# Designing a minibinder against HisH

The target is the imidazole glycerol phosphate synthase subunit HisH from Candidatus Portiera aleyrodidarum.

Target sequence: MTIIIVDYGVGNLYSVANAIKKVTNENVIVSNKAKDIKNANRIILPGQGAIKDCINGLKKKELYWLIKDLIYKNNKPILGICIGQHLFMESSEENNSVFCINYIPGIVKKYNNKNYNLNFKIPHIGWNVVYKYNDHPIWRGIKSGSRFYFVHSYYVKSKFKKNIFGITEYGGRRANVIIGYNSIITVQFHPEKSSFIGLKFLKNFIRWEP

Starting binder sequence: FYDDFFEDDDFDEEMALEFFLEHIMDQYQEFMEALENNDLTPEERKILLRQYLENIREDYRQFREFVQ

In silico complex, binder last:
């Protein structure tokens, strides 16, 4: 069994790799080679940089089309983290609007800070509770209301409730922070930075058989 | 399936402690880098410190729940 962490560039890839290695003895690789992605049994798309740069980087390495092909033709489990969640949506308001893969209906929106009377800050940084919305194997041994680590200025608004597995509240908004469809599960938070509950989440992804 | 936090192990408080200490060290490193890479106001420094302390508190809370 091989788990690939797709390398968009330099960043927190090793934090994700280290967290995965703590919860499995399976082979964990970091790569941007199409051959390695095709041969892997599970794929992790970590968050890094701005969504526009991520999409352009994937296209330059011809990985964008490979990932789209895998989504539609395979039941290979894929975890998207942070920007890796946004990638699957229709579009994002980030970078003066960017088209994404358009696999999961919905859009990525910027937090509205029109009213600062509530001392609301952007970005959303820190620990926040995540409530279960629809049930999913990813919740095994994780209580609704468990705390995860967030650092983001944009959030997903899913078009359909059936795709929502977890929500959080911040800045007077309900953000859809666990979103999925078929063999794809994505999170806004950083399980690799969410301590023991984050490792439990990652273990659940590794054992998930969609 | 096993229903414990780390399914590959029956029980390993020593591994849990090692993870906790490593994660604390990583949090400290990130905090120190944030302080060094920016010309921060005193108020901004207080905010970073508060965030760091919140992270450490949550790490410890989860560690205590795991080894309980």
């Amino acid at each position: 069994m091989t788990i690939i962490i797709v390398d968009y560039g330099v960043g927190n890839l090793y934090s994700v790799a280290n967290a995965i290695k703590k919860v499995t003895n399976e082979n964990v690789i970091v790569s941007n080679k199409a051959k390695d992605i095709k041969n892997a049994n599970r794929i992790i798309l970590p968050g890094q940089g701005a969504i526009k740069d991520c999409i352009n980087g994937l296209k330059k390495k011809e990985l964008y089309w490979l990932i789209k092909d895998l989504i539609y033709k395979n039941n290979k489990p894929i975890l998207g983290i942070c920007i890796g969640q946004h990638l699957f949506m229709e579009s994002s308001e980030e970078n003066n609007s960017v088209f994404c893969i358009n696999y999961i209906p919905g859009i990525v929106k910027k937090y509205n800070n029109k009213n600062y009377n509530l001392n609301f800050k952007i970005p959303h940084i820190g620990w926040n509770v995540v409530y279960k919305y629809n049930d999913h194997p990813i919740w095994r041994g994780i209580k609704s209301g468990s705390r995860f680590y967030f650092v983001h200025s944009y959030y997903v608004k899913s078009k359909f409730k059936k795709n929502i597995f977890g929500i959080t509240e911040y800045g007077g908004r309900r953000a859809n922070v666990i979103i999925g469809y078929n063999s794809i599960i994505t999170v806004q938070f950083h399980p690799e930075k969410s301590s023991f509950i984050g490792l439990k989440f990652l273990k659940n992804f590794i054992r998930w058989e969609p | 399936f096993y229903d414990d936090f780390f399914e590959d192990d029956d029980f390993d408080e020593e591994m849990a402690l090692e993870f906790f200490l490593e994660h604390i060290m990583d949090q400290y490193q990130e905090f120190m880098e944030a302080l060094e890479n920016n010309d921060l106001t005193p108020e901004e420094r207080k905010i970073l410190l508060r965030q760091y302390l919140e992270n450490i508190r949550e790490d410890y809370r989860q560690f205590r729940e795991f080894v309980q």

Every structure here is predicted, and every binding outcome is computed from those structures rather than measured.

## The helices facing target W127 and F196

The first mutant is E58K. In the binder's second helix, E58 rests against target W127 and R147 and forms a salt bridge with the arginine. Model output for E58K: greatly impaired binding to the target. The mutant has no reliable placement, probably because lysine replaces attraction to R147 with repulsion. The starting design remains the running best.

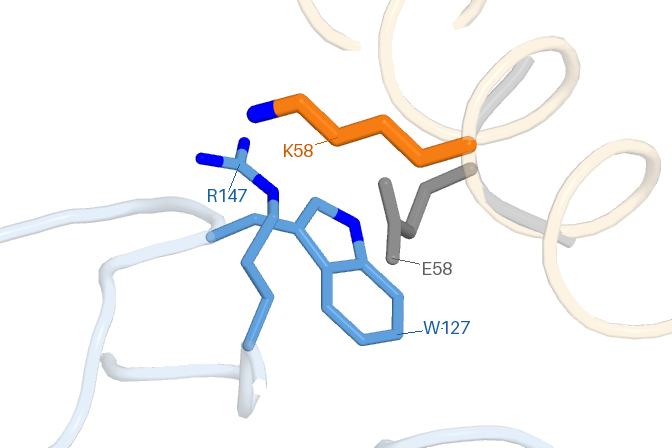
E58K overlaid on the earlier design's pose, with the old side chain in gray, the new one in orange and target residues W127 and R147 in blue. Only one of the repeated predictions is pictured each time, with dashes for its possible hydrogen bonds; the description keeps to bonds found in a majority of the models.

Next comes D3N+E7D+E58Q+F63I. In the binder's N-terminal loop, D3 grazes target R140 and E7 has no stable partner, while in the second helix E58 pairs with target R147 and F63 leans on target F196. If these substitutions are introduced, binding is predicted to weaken sharply. No dependable complex emerges. Losing the charge at 58 or the ring at 63 could be responsible, but simultaneous changes leave the cause open.

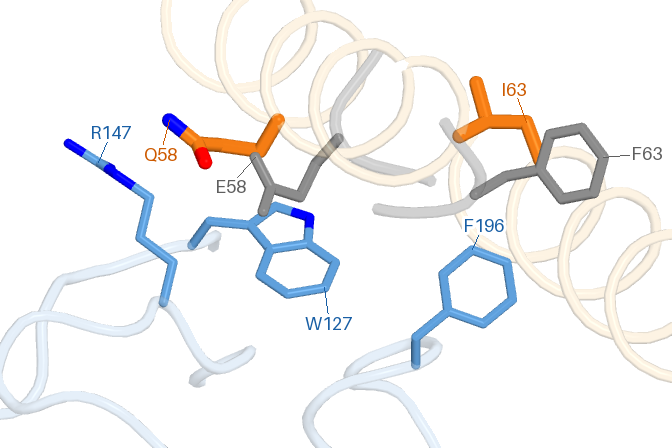
E58Q and F63I, with target W127, R147 and F196.

F19E alters the first helix, where F19 lies against target K22, S195, F196 and L199. As long as F19E is included, the binder is expected to underperform the running best. Its position on the target becomes uncertain. Although K22 is nearby, a carboxylate probably pays too high a price for shedding water beside F196 and L199.

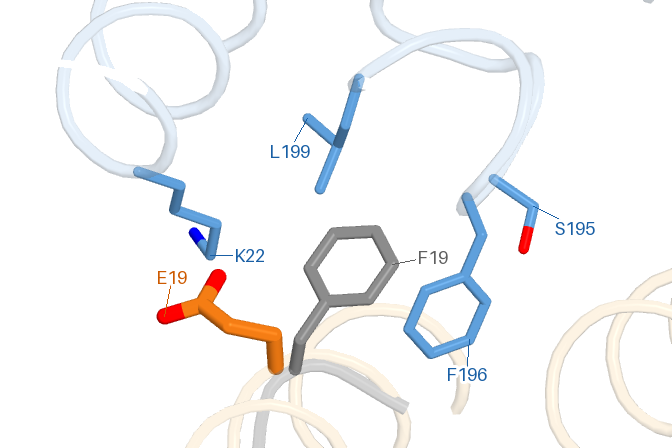
F19E overlaid on the earlier design's pose, with target K22, S195, F196 and L199.

D59N changes a second-helix residue that hydrogen-bonds to target S195. With D59N, predicted binding improves. Asparagine keeps that hydrogen bond, so no added contact explains the gain. A neutral amide of nearly the same shape may simply be easier to bury than a charged group. This mutant becomes the running best.

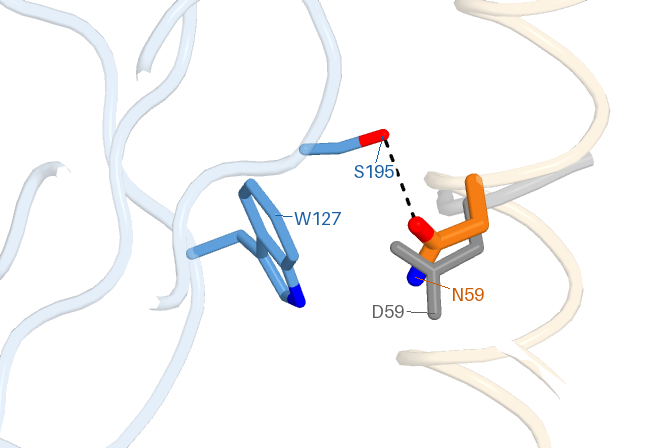
D59N, with target W127 and S195.

One helical turn away, N55L replaces an asparagine that hydrogen-bonds to target W127. In simulations of the complex, the N55L variant is predicted to bind far less favorably than the running best. The model cannot settle on an arrangement for it. Leucine might seem a natural neighbor for tryptophan, but its side chain cannot hydrogen-bond, and this spot appears to need a polar group.

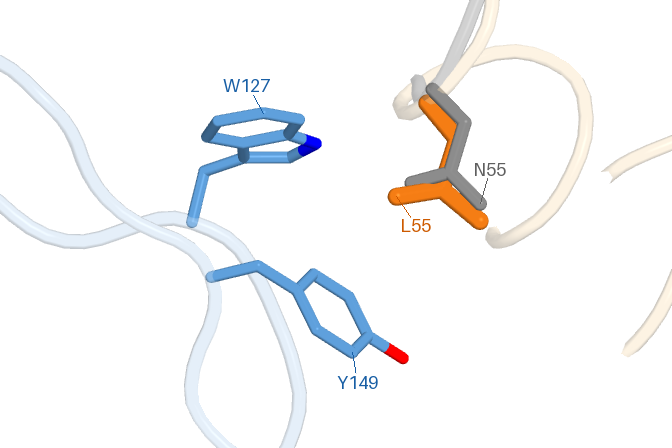
N55L, with target W127 and Y149.

F66Y adds a hydroxyl near the end of the second helix, where F66 touches target F196 and K200. Versus the running best, F66Y is predicted to bind better. Tyrosine stays against F196 but no longer lies against K200. Elsewhere, binder H23 gains contact with target K193, and binder Q62 with target S195. The hydroxyl has no evident partner, so the benefit may come from a subtle reseating of the helices. F66Y joins D59N in the running best.

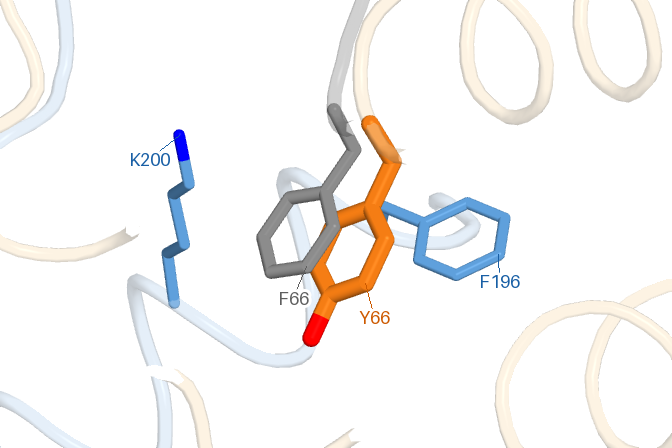
F66Y, with target F196 and K200.

E54D shortens a second-helix glutamate that rests on target W127. Model output for E54D: essentially unaltered binding. Aspartate only brushes the tryptophan, and binder Q62 loses its contact with target S195. Neither contact seems essential, and the running best keeps E54.

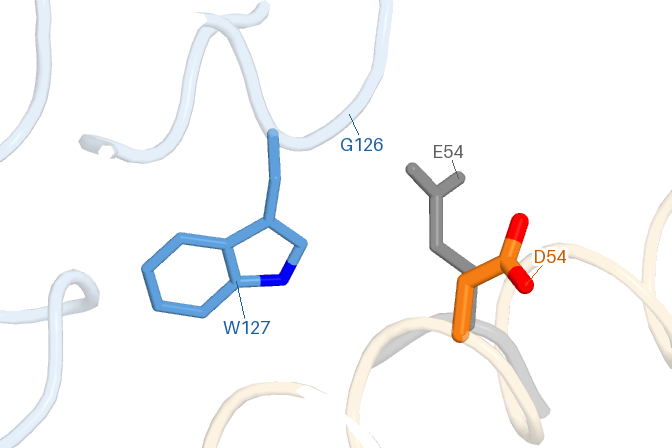
E54D, with target G126 and W127.

N59T returns to the asparagine that hydrogen-bonds to target S195. If N59T is introduced, binding is expected to fall steeply. The mutant finds no convincing fit. Threonine can hydrogen-bond too, but it is shorter and branches next to the backbone. The position probably needs the reach and shape that aspartate and asparagine share.

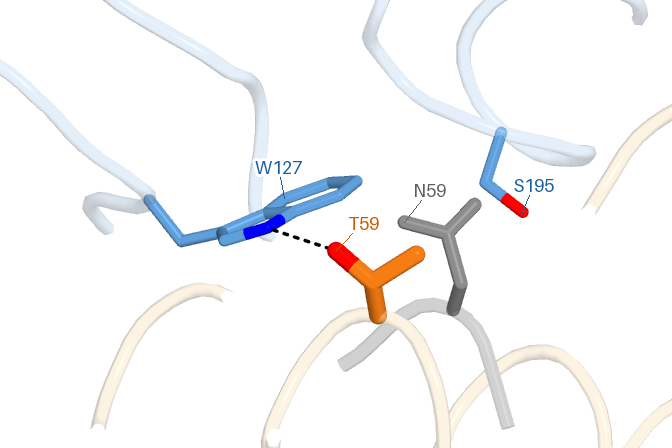
N59T, with target W127 and S195.

## The N-terminal loop and the first helix

F5Q replaces a loop phenylalanine that has no lasting contact with the target. As long as F5Q is the only change, the binder is predicted to track the running best closely. Glutamine finds no partner either, suggesting that the ring contributes little to the interface. The substitution is not kept.

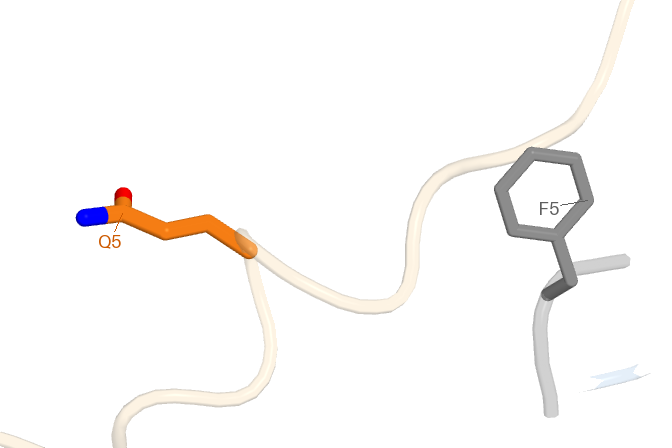
F5Q, with the old binder overlaid on the new pose and no target residue near enough to draw.

F19S puts a small polar residue in place of the ring that meets target K22, S195, F196 and L199. With F19S, predicted binding weakens greatly. Serine only skims S195, F196 and L199, the binder shifts on the target, and a salt bridge between binder D10 and target K203 disappears. Together with F19E, this suggests that the patch needs nonpolar cover.

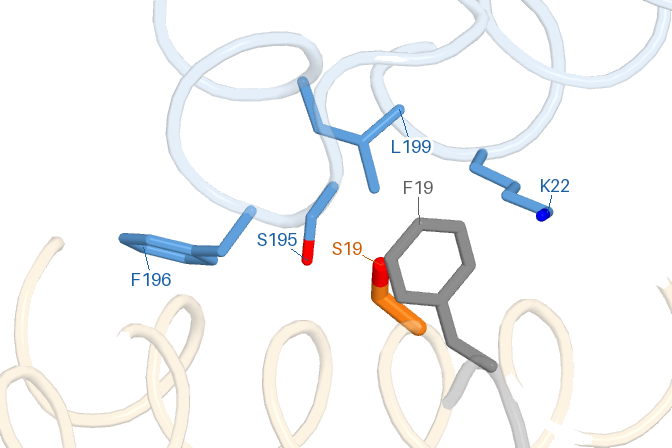
F19S, with target K22, S195, F196 and L199.

F5M offers a flexible nonpolar side chain at the loop position where phenylalanine has no regular partner. In simulations, the F5M variant is predicted to bind about as favorably as the running best. M5 makes a backbone hydrogen bond to target K200, but a bond from an exposed loop competes with water and may be worth little. F5 stays.

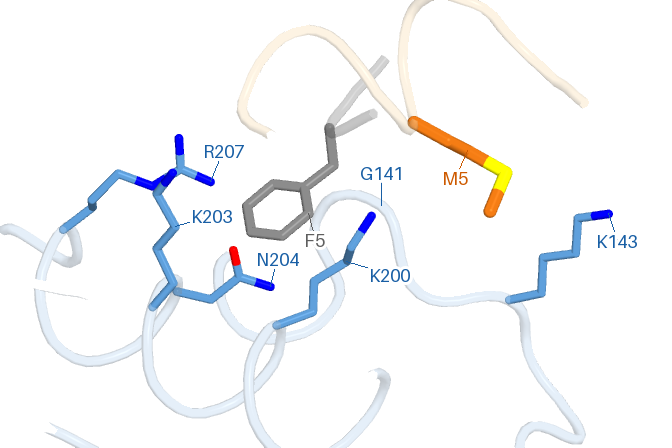
F5M, with target G141, K143, K200, K203, N204 and R207.

F19V again removes the ring lying against target K22, S195, F196 and L199. Versus the running best, F19V is predicted to bind about equally well. Valine retains only the F196 contact, and binder H23 loses touch with target K193. Since valine is tolerated where serine and glutamate are not, nonpolar contact with F196 seems to matter more than aromaticity. The running best retains F19.

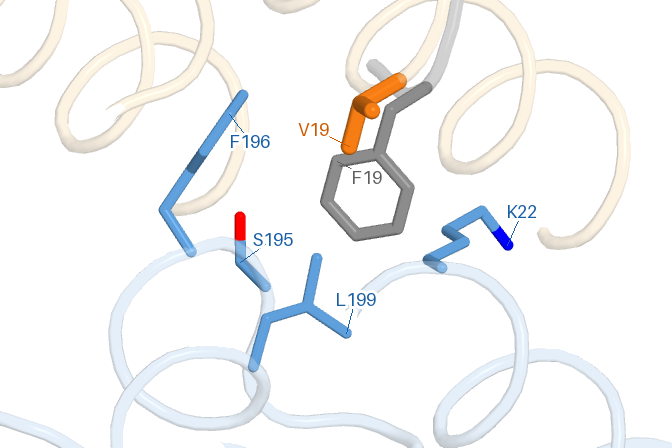
F19V, with target K22, S195, F196 and L199.

## The rim around target I125, W127 and K200

Q51R lengthens a second-helix residue that just reaches target I125. Model output for Q51R: little change in binding. Arginine lies more fully against I125, presumably through its hydrocarbon stem, but this peripheral contact brings no clear advantage. Q51 is kept.

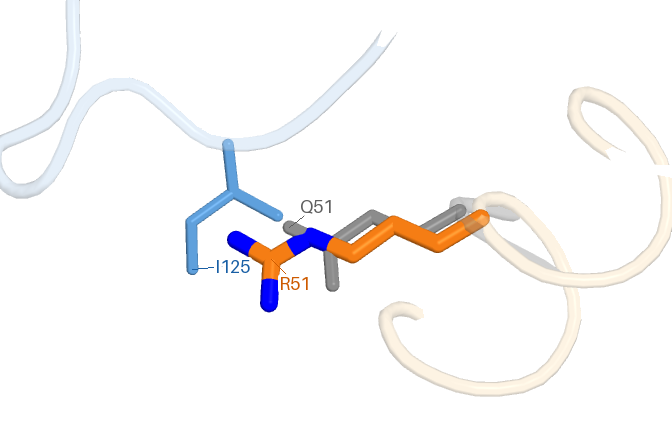
Q51R, with target I125.

F5Y adds a hydroxyl to the loop ring that has no consistent hold on the target. If F5Y is introduced, binding is expected to stay about the same. Tyrosine also remains unengaged and is not adopted. Similar results for glutamine, methionine and tyrosine suggest that position 5 is permissive.

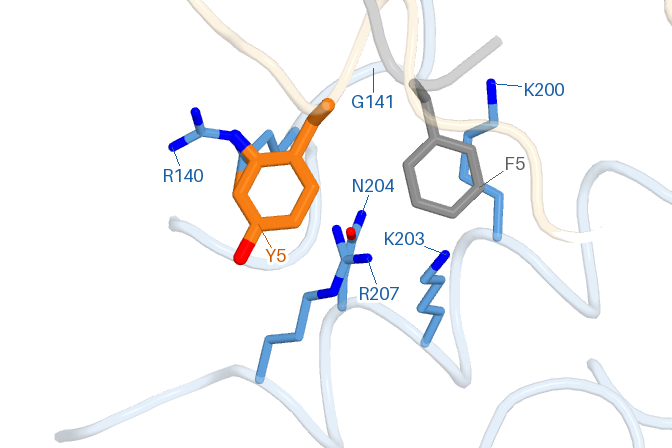
F5Y, with target R140, G141, K200, K203, N204 and R207.

Y2A+F5A+E54D+N55S changes two regions. Loop residues Y2 and F5 have no stable partners, while E54 rests on target W127 and N55 hydrogen-bonds to it. With all four included, the binder is predicted to keep pace with the running best. The alanines stay unengaged, D54 only grazes W127, and binder Q62 loses contact with target S195. S55 both hydrogen-bonds to W127 and sits against it, which may explain why serine is tolerated here while leucine is not. The running best is unchanged.

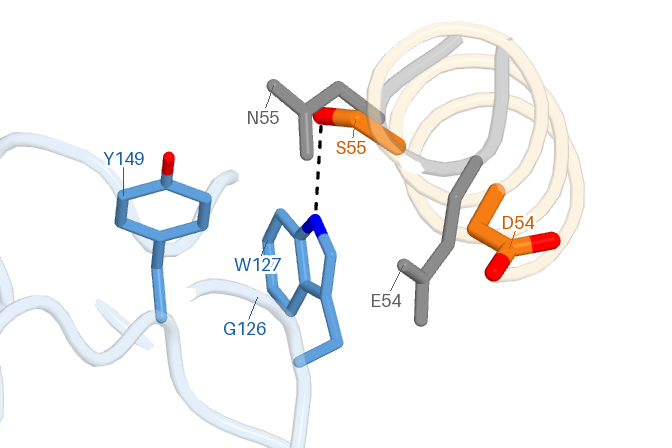
N55S and E54D, with target G126, W127 and Y149.

In F1Y+F6T+D8V+E58D, three substitutions fall in the loop. In the running best, F1 and F6 have no persistent contacts and D8 brushes target K203, while E58 lies against target W127 and R147. With this combination, predicted binding weakens drastically. No trustworthy docking results. Aspartate keeps the charge at 58 but may be too short to reach across both target residues. Every mutant that replaces E58 fares poorly, although the loop changes could also contribute here.

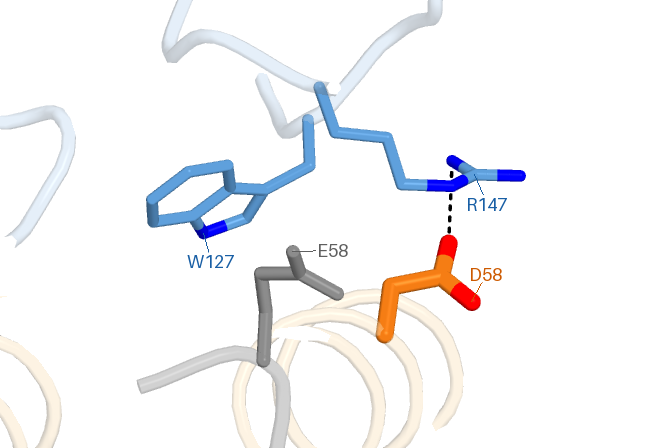
E58D, with target W127 and R147.

D9L+Q27Y+E54D+N55S spans the loop and both helices. D9 has no steady partner, first-helix Q27 just reaches target K193, and E54 and N55 meet target W127 through packing and a hydrogen bond, respectively. In simulations, this variant is predicted to bind more favorably than the running best, and it takes that place.

L9 nestles against target F196, L199 and K200. Y27 lies against target W127, Y149 and K193 and hydrogen-bonds to the K193 backbone. D54 again grazes W127, while S55 touches it and keeps the hydrogen bond. Binder E7 gains a salt bridge with target R207, and binder D8 a backbone hydrogen bond to target K203. Because E54D and N55S brought no gain in an earlier combination, L9 and Y27 are the likelier contributors, perhaps by burying more nonpolar surface, but no mutant isolates either.

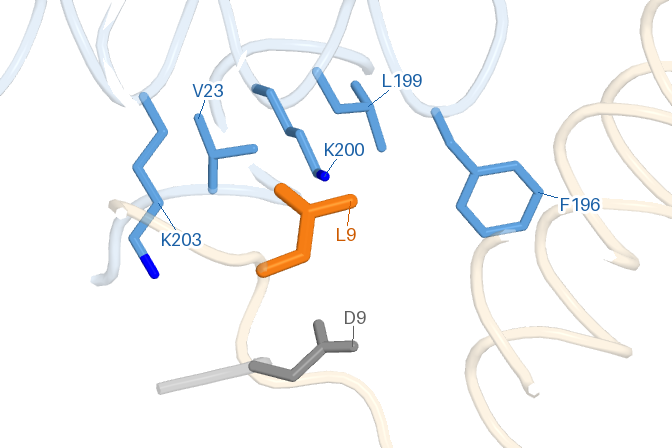
D9L, with target V23, F196, L199, K200 and K203.

## The interface as a whole

The best design overall carries D9L+Q27Y+E54D+N55S+D59N+F66Y. It is predicted to bind far better than the starting design, and its interface is modelled with confidence.

Final binder sequence: FYDDFFEDLDFDEEMALEFFLEHIMDYYQEFMEALENNDLTPEERKILLRQYLDSIRENYRQFREYVQ

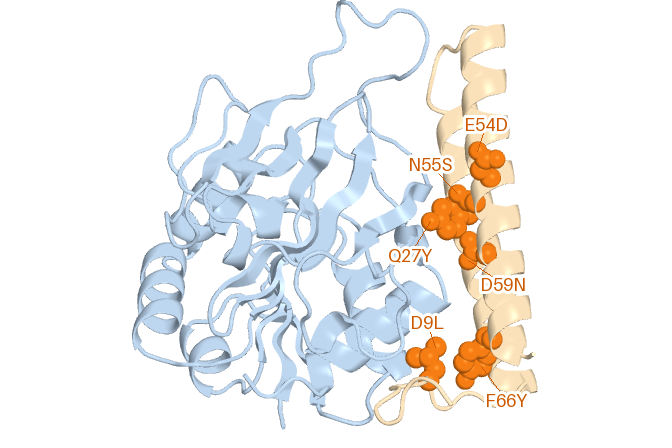
The whole final complex, with the target in pale blue, the binder in pale orange and side chains that differ from the start as orange spheres.

The predictions favor a nonpolar cluster around target F196, supplied by binder L9, F11, A16, F19, F20, F63 and Y66. Position 19 accepts phenylalanine or valine, and tyrosine is preferred to phenylalanine at 66. Leucine at 9 and tyrosine at 27 extend the interface toward target L199 and Y149, though their support comes only from a combined mutant.

Beside that cluster, the predictions favor precisely sized polar residues: asparagine at 59 for target S195, asparagine or serine at 55 for target W127, and glutamate at 58 against target W127 and R147. Binder Q62 hydrogen-bonds to the backbone of target F196 and I197, while acidic binder residues E7, D8, E22 and E30 pair with target R207, K200, K22 and K193, respectively. Positions 5, 51 and 54 tolerate the changes tried. The choices to avoid, on these predictions, are serine or glutamate at 19, leucine at 55, threonine at 59, and lysine, or possibly any replacement, at 58.